# Nanobody recognition of a stress responsive A/B barrel domain

The target is a stress responsive A/B barrel domain from Gammaproteobacteria, and may be one part of a longer protein. The site considered here is a largely helical surface toward its C-terminal end, where hydrophobic and charged side chains lie together.

Target sequence: MMKHIVLLQFKESLTAQEIKEAFILLEGLGKTIPQIKSFKCGKYDSNEGMNHGFEYGFEIEFDNAEDRDIYLFHPDHVAVAGKVIPLLKNGTDSLMAFDYDPTKGL

Starting nanobody (VHH): QVQLQESGGGLVQAGGSLRLSCAASGNILVEVDQGWYRQAPGKEREFVAGITKQPHFTYADSVKGRFTISRDNAKNTVYLQMNSLKPEDTAVYYCAVITWTRARVTYTIHYWGQGTQVTVSS

The predicted pose of the binder on its target:
């Protein structure tokens, strides 16, 4: 199993509707990329405030690292990434990716 | 701006081999991922093979074990060795540059070559 966790910091000028549309594009990848087993997303929801400005995130579950890599190279993913990254405050500095196998532990 | 030029396509009989080349020129991007994609008539463009900076290699299931991607950094050229070709491999093959840099430049696969035709006869 492979978890792909992404945290995003959008430009302050974006509306909630524009952010929602970006996540609709990301969720839509599951319709054309069979390696995507699960997609979930949401907004930061904690009074701790320790998110460093990353107010939104999503996670994708894959069967393995190879399927995650097929997703990363998939033309539909590359196209959606090309639409989403320009919406971020500081390009890829406003994107944090964390991938791990939750069944392996340490 | 990067320009990509594919070559090495052609007509080959089923079971045969071809080697595609993708030469990059212009403002060569450092730390990029590169890939091969293909599009058959009436179908969507699909991923074939990819190589990352490290390198790390990724293949579509339909070509695994038959195709090999490689890179010559001195020539800024990526290759696709295609063995055991099948009629289903008939398509226009495109190379692409994918940037995942930390820069604020638009990170897209918009650096496509013009494509090279591969036709596999039965």
């Amino acid at each position: 199993m492979m978890k792909h966790i992404v945290l995003l910091q959008f430009k302050e000028s974006l509306t909630a509707q524009e952010i929602k549309e970006a996540f609709i594009l990301l969720e839509g990848l599951g319709k054309t990329i069979p390696q995507i087993k699960s997609f979930k997303c949401g907004k930061y929801d904690s009074n701790e405030g320790m998110n460093h400005g990353f107010e939104y995130g999503f996670e994708i579950e894959f069967d393995n690292a190879e399927d995650r890599d097929i997703y990363l190279f998939h033309p539909d993913h590359v196209a959606v990434a090309g639409k989403v990254i320009p919406l971020l405050k500081n390009g890829t500095d406003s994107l944090m990716a964390f991938d791990y196998d939750p069944t392996k532990g340490l | 701006q990067v320009q990509l030029q594919e070559s090495g396509g052609g007509l080959v009989q089923a079971g045969g081999s071809l080697r595609l080349s993708c030469a990059a020129s212009g403002n060569i991007l450092v730390e990029v991922d590169q890939g091969w994609y293909r599009q058959a008539p009436g179908k969507e463009r699909e991923f074939v093979a990819g190589i990352t900076k490290q390198p790390h290699f990724t293949y579509a299931d339909s070509v695994k074990g038959r195709f090999t991607i490689s890179r010559d950094n001195a020539k800024n050229t990526v290759y696709l060795q295609m063995n055991s070709l099948k009629p289903e491999d008939t398509a226009v093959y495109y190379c692409a540059v994918i940037t995942w840099t930390r820069a604020r430049v638009t990170y897209t696969i918009h650096y496509w070559g013009q494509g090279t035709q591969v036709t596999v006869s039965s």

The site spans target residues E66 to D93. Residues are numbered sequentially along each chain, not by an antibody scheme. All structures are computer models, and every effect on binding is a prediction drawn from them, not a measurement.

Each mutant is built on the best design so far, called the template, and compared with it. Every edit is in the binder. The first template is the starting nanobody, which cannot be placed reliably on the target.

## 1. G50L

The first mutant carries G50L in CDR2 and ranks lower than the template. Leucine adds a branched hydrophobic side chain where glycine has none, but the binding mode is uncertain with either residue, so no contact can account for the difference. Glycine is retained.

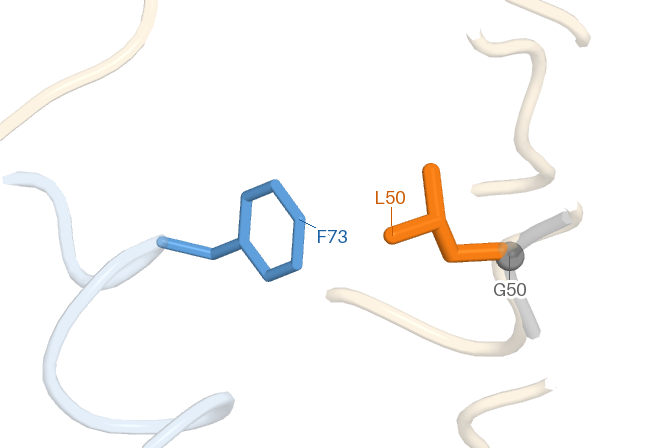
G50L beside target F73, with the old binder laid onto the new pose; in all close-ups the old side chain is gray, the new one orange and target residues blue. In every panel, a dashed line is a polar contact in that particular model; the text counts only contacts that most of the models share.

## 2. H56R

With H56R, also in CDR2, predicted affinity is much higher. The nanobody now takes up a defined position, in which its R56 lies close to target R68. Two positive charges would ordinarily repel, so this proximity does not explain the gain. The neighbouring target D69 might offer some electrostatic compensation, although no salt bridge is seen. This mutant becomes the template.

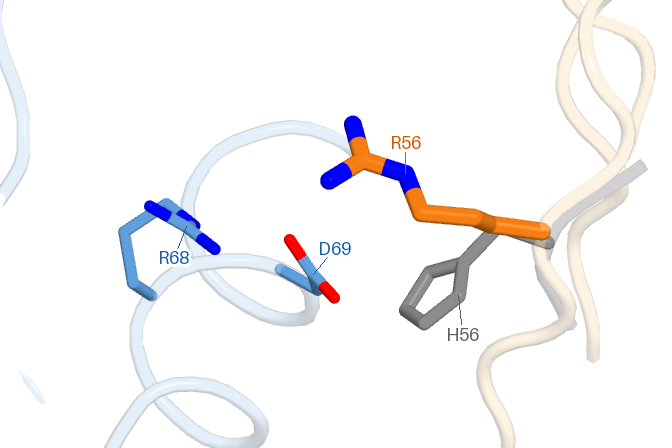
H56R with target residues R68 and D69.

## 3. W100T

The CDR3 edit W100T is predicted to be damaging. In the template, the tryptophan lies against target H77, A81 and I85, whereas threonine finds no consistent partner. Binder I109 also loses its contact with target G82. A broad indole ring can cover several helical side chains at once, and threonine is probably too small to do the same. W100 stays.

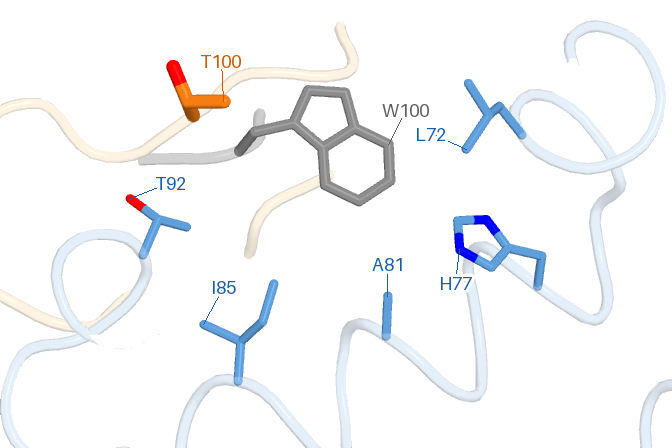
W100T with target residues L72, H77, A81, I85 and T92.

## 4. D33S

Introducing D33S into CDR1 gives a mutant that ranks far lower. The aspartate rests against target F73, and with serine the complex no longer has a dependable arrangement. Aspartate is not an obvious partner for a phenyl ring, so its value may lie in its fit or in supporting the neighbouring binder loops. The edit is discarded.

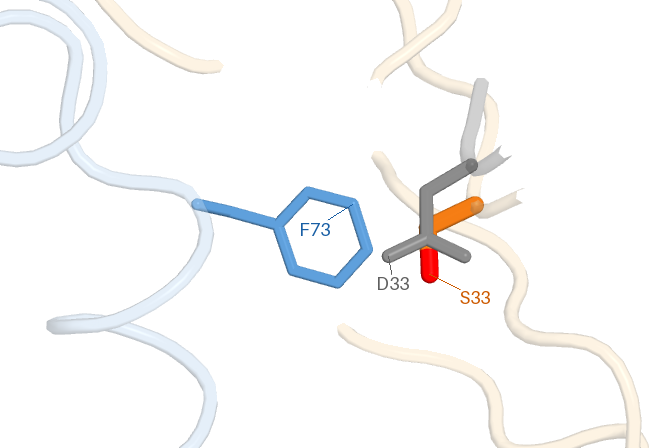
D33S beside target F73.

## 5. T101N

Predicted affinity is much lower for T101N, in CDR3. The template's threonine only grazes target T92, yet asparagine leaves the position of the whole nanobody in doubt. So small a contact hardly explains the loss. One possibility is that the β-branched threonine helps to set the shape of the loop. The template is unchanged.

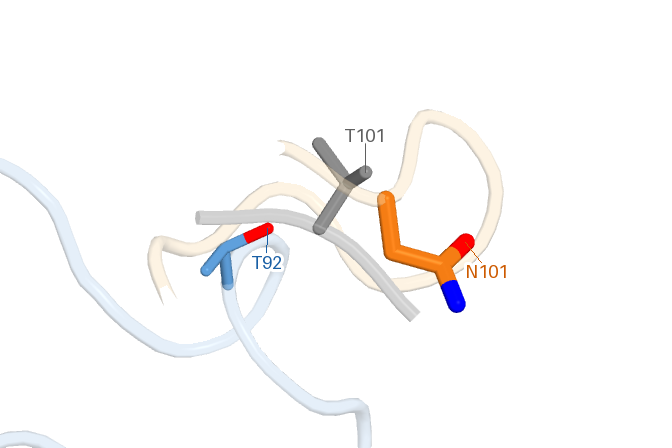
T101N near target T92, with the mutant laid onto the earlier design's pose.

## 6. Q34I and G50Y

This mutant combines Q34I in CDR1 with G50Y in CDR2, and the pair is predicted to be strongly damaging. Both original residues lie at the margin of target F73, and after the edits no reliable binding mode remains. The new side chains may crowd the space around that ring. This would fit the lower rank of G50L, but the two edits cannot be separated here, and neither is kept.

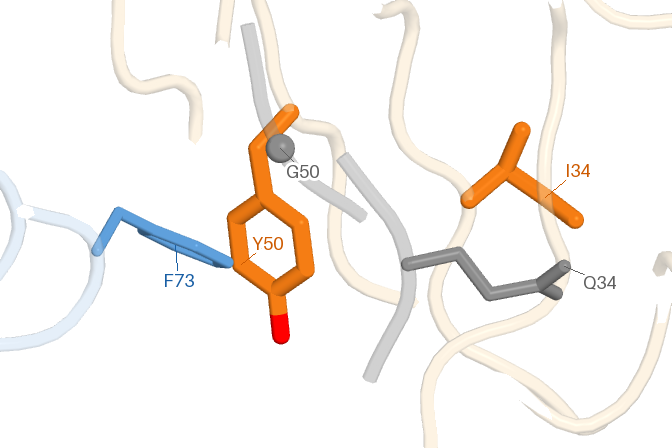
G50Y and Q34I around target F73.

## 7. T52Q

T52Q, in CDR2, is predicted to be advantageous. Threonine and glutamine both sit against target F73, so the improvement brings no new partner. The longer, unbranched glutamine may settle more comfortably along the ring while leaving its amide exposed to solvent, though the contacts do not establish this. The template now carries R56 and Q52.

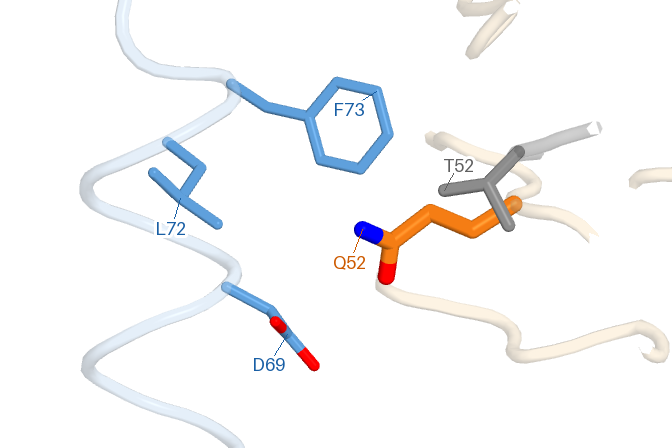
T52Q with target residues D69, L72 and F73.

## 8. Y59N

The mutant bearing Y59N in CDR2 ranks below the template. Tyrosine and asparagine each make only glancing contact with target E66 and I70, which leaves the decline unexplained at the interface. The aromatic ring may instead matter for packing within the nanobody. Tyrosine is kept.

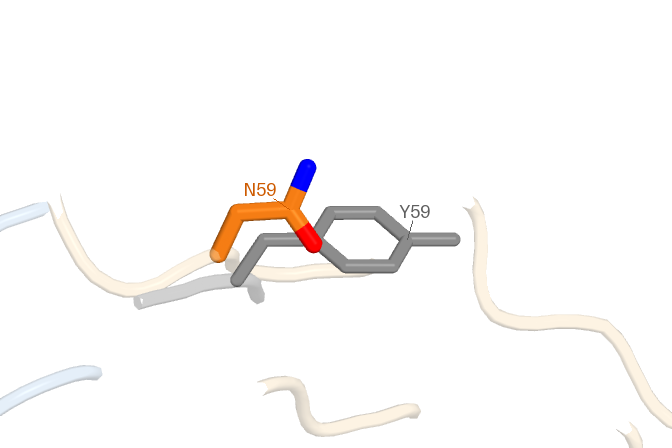
Y59N, with no target residue close enough to be drawn.

## 9. D33R and H110M

When D33R in CDR1 is paired with H110M in CDR3, predicted affinity is lower. Arginine maintains the contact with target F73, and methionine reaches target P75 in addition to V78, which the histidine already meets. However, the nanobody shifts on the surface: its T58 leaves target F73, and its I109 leaves target A81 and G82. These losses plausibly outweigh the added contact, although the shift cannot be assigned to either edit alone. Both are dropped.

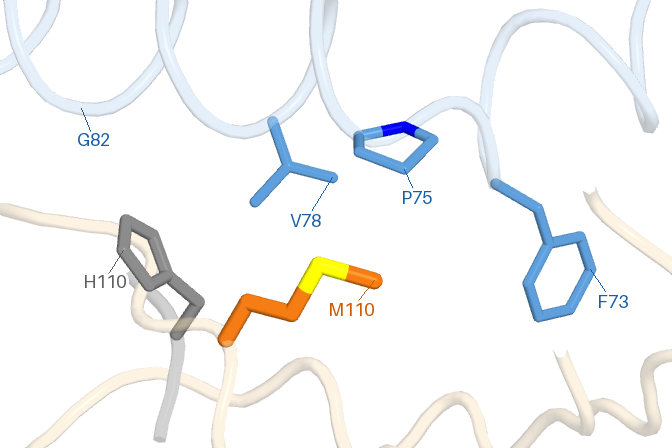
H110M with target residues F73, P75, V78 and G82.

## 10. R56Y

Changing CDR2 by R56Y is predicted to be damaging. The edit removes the positive charge beside target R68, but tyrosine makes no lasting contact of its own, and binder I109 comes away from target A81, G82 and I85. Arginine has now outranked both histidine and tyrosine here. Its flexible, charged side chain may help to orient the nanobody in a way that neither ring does, and it remains in the template.

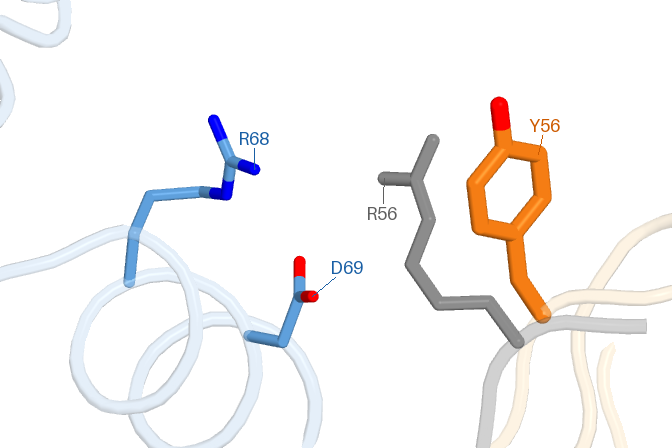
R56Y with target residues R68 and D69.

## 11. T58V and Y107T

Together, T58V in CDR2 and Y107T in CDR3 yield a mutant that ranks higher. Valine lies against the same target residues as threonine, namely D69, I70 and F73. It has nearly the same shape but a methyl in place of the hydroxyl, which should suit the isoleucine and phenylalanine.

At binder position 107, tyrosine covers target I85, P86 and G91, while threonine merely brushes P86. The mutant thus improves despite a smaller footprint there. Neither edit is tested alone, so the credit belongs to the pair, and both enter the template.

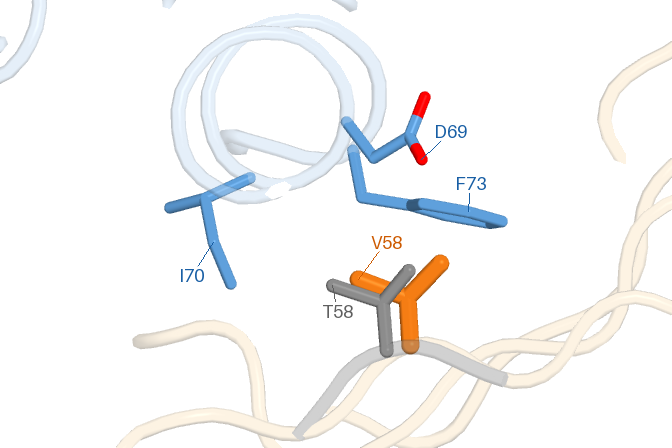
T58V with target residues D69, I70 and F73.

## 12. D33R

On its own in the current template, the CDR1 edit D33R ranks far lower. Like aspartate, arginine lies against target F73, and it adds a hydrogen bond to the backbone of target L72. Elsewhere, binder I98 meets target V78, binder W100 meets target T92, and binder T101 forms a backbone hydrogen bond with T92.

These additions do not explain so large a decline. Since serine also fares badly, the position may need the particular size or negative charge of aspartate. D33 is preserved.

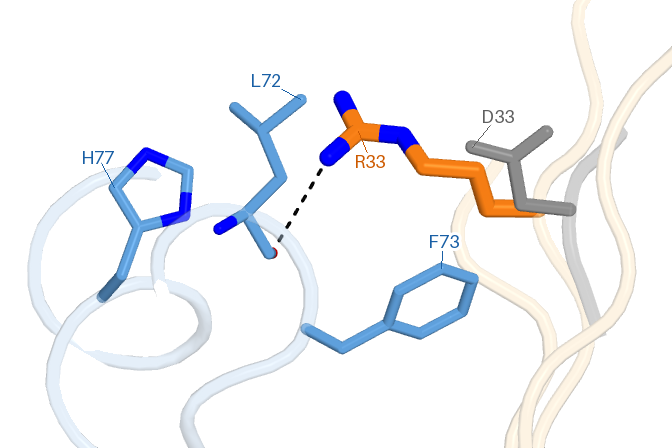
D33R with target residues L72, F73 and H77.

## 13. T108L

For T108L, in CDR3, predicted affinity is lower than that of the template. Threonine has no regular contact with the target, whereas leucine settles onto target V78, A81 and G82. At the same time, the adjacent binder I109 loses target A81, G82 and I85. Leucine appears to displace its neighbour from an overlapping patch, exchanging one hydrophobic contact for a less favourable one. The edit is not carried forward.

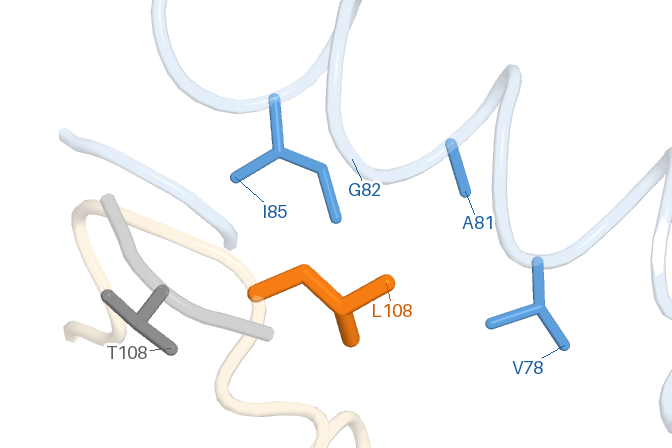
T108L with target residues V78, A81, G82 and I85.

## 14. A103S

The CDR3 edit A103S is predicted to be damaging. Alanine lightly touches target T92, and serine skims both G91 and T92 without forming a hydrogen bond. A hydroxyl that loses water and gains no partner could be a liability, but contacts this faint give little evidence. Alanine stays.

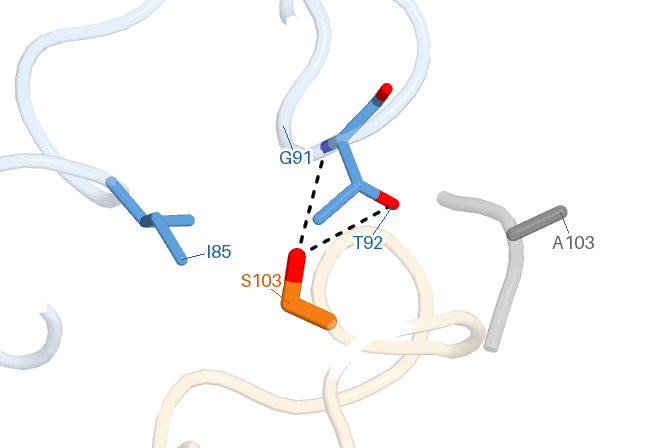
A103S with target residues I85, G91 and T92, the old binder being laid onto the new pose.

## 15. T106V

With T106V in CDR3, the mutant ranks lower. Neither side chain engages the target consistently, and a contact gained between binder W100 and target I85 does not explain the result. The same exchange is part of the favourable pair at positions 58 and 107, but valine at 58 has a hydrophobic surface to cover. At 106 it may simply be left facing solvent. Threonine is retained.

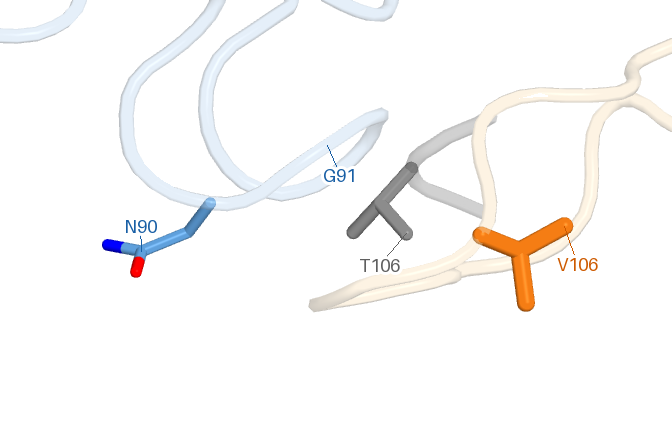
T106V near target residues N90 and G91.

## 16. Q52H

Q52H, in CDR2, is predicted to be severely damaging. Histidine keeps glutamine's contact with target F73 and adds a hydrogen bond to target D69, while binder R56 gains a salt bridge to the same aspartate. The contacts alone would suggest the opposite outcome. As glutamine also outranks threonine, its reach and flexibility may fit this space better than either a rigid ring or a short, branched side chain. Q52 remains.

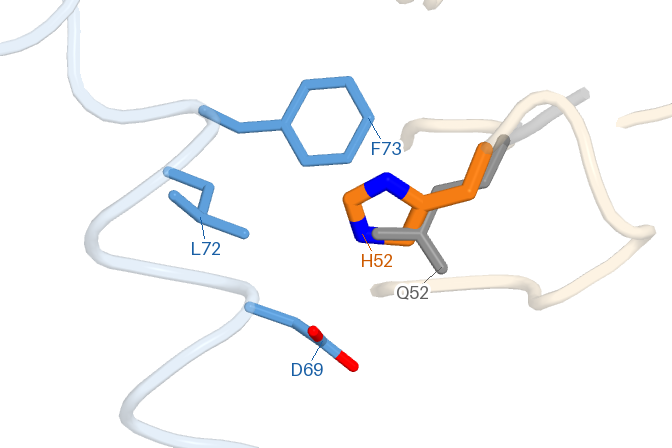
Q52H with target residues D69, L72 and F73.

## The resulting design and what the target favours

The best design overall is mutant 11, which carries T52Q, H56R, T58V and Y107T. It ranks far higher than the starting nanobody, and its interface is modelled with confidence.

Final sequence: QVQLQESGGGLVQAGGSLRLSCAASGNILVEVDQGWYRQAPGKEREFVAGIQKQPRFVYADSVKGRFTISRDNAKNTVYLQMNSLKPEDTAVYYCAVITWTRARVTTTIHYWGQGTQVTVSS

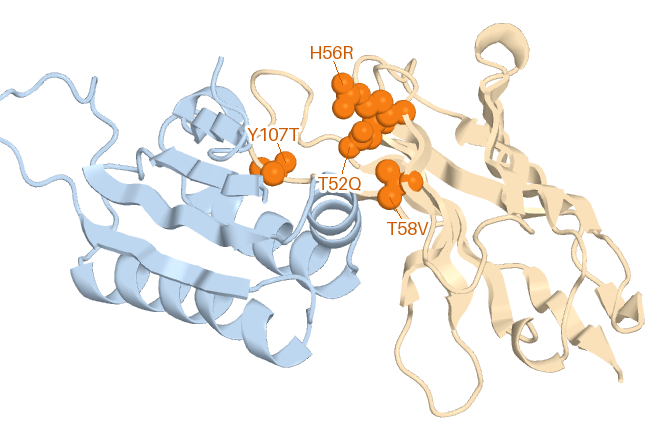
The final complex, with the target in pale blue, the binder in pale orange and side chains that differ from the start as orange spheres.

The predictions favour a binder that surrounds target F73. Binder D33, Y37, F47, Q52, V58 and I98 all meet this residue, with F47 and V58 extending onto target I70. The framework residue Y37 also covers target P75 and hydrogen-bonds to the backbone of F73. Among the side chains tried, the preference is for a short acid at binder position 33, a flexible amide at 52 and arginine at 56. Glycine is favoured at 50, and valine at 58 is supported only in combination with threonine at 107.

A second patch calls for substantial hydrophobic side chains from CDR3. Binder W100 covers target H77, V78 and A81, binder I109 covers target A81, G82 and I85, and binder H110 rests on target V78. Salt bridges flank the site, from binder K64 to target E66 and from binder R104 to target D93, although no edit tests them.

The predictions argue against shrinking binder W100, adding bulk at 50, or disturbing I109, which loses contacts in several lower-ranking mutants. They also favour keeping binder Y59, T101, A103 and T106, even though these make little or no contact with the target. Extra hydrogen bonds are not in themselves a reason to accept an edit: on this surface, the modelled advantage lies in preserving the fit around target F73 and the CDR3 packing beside it.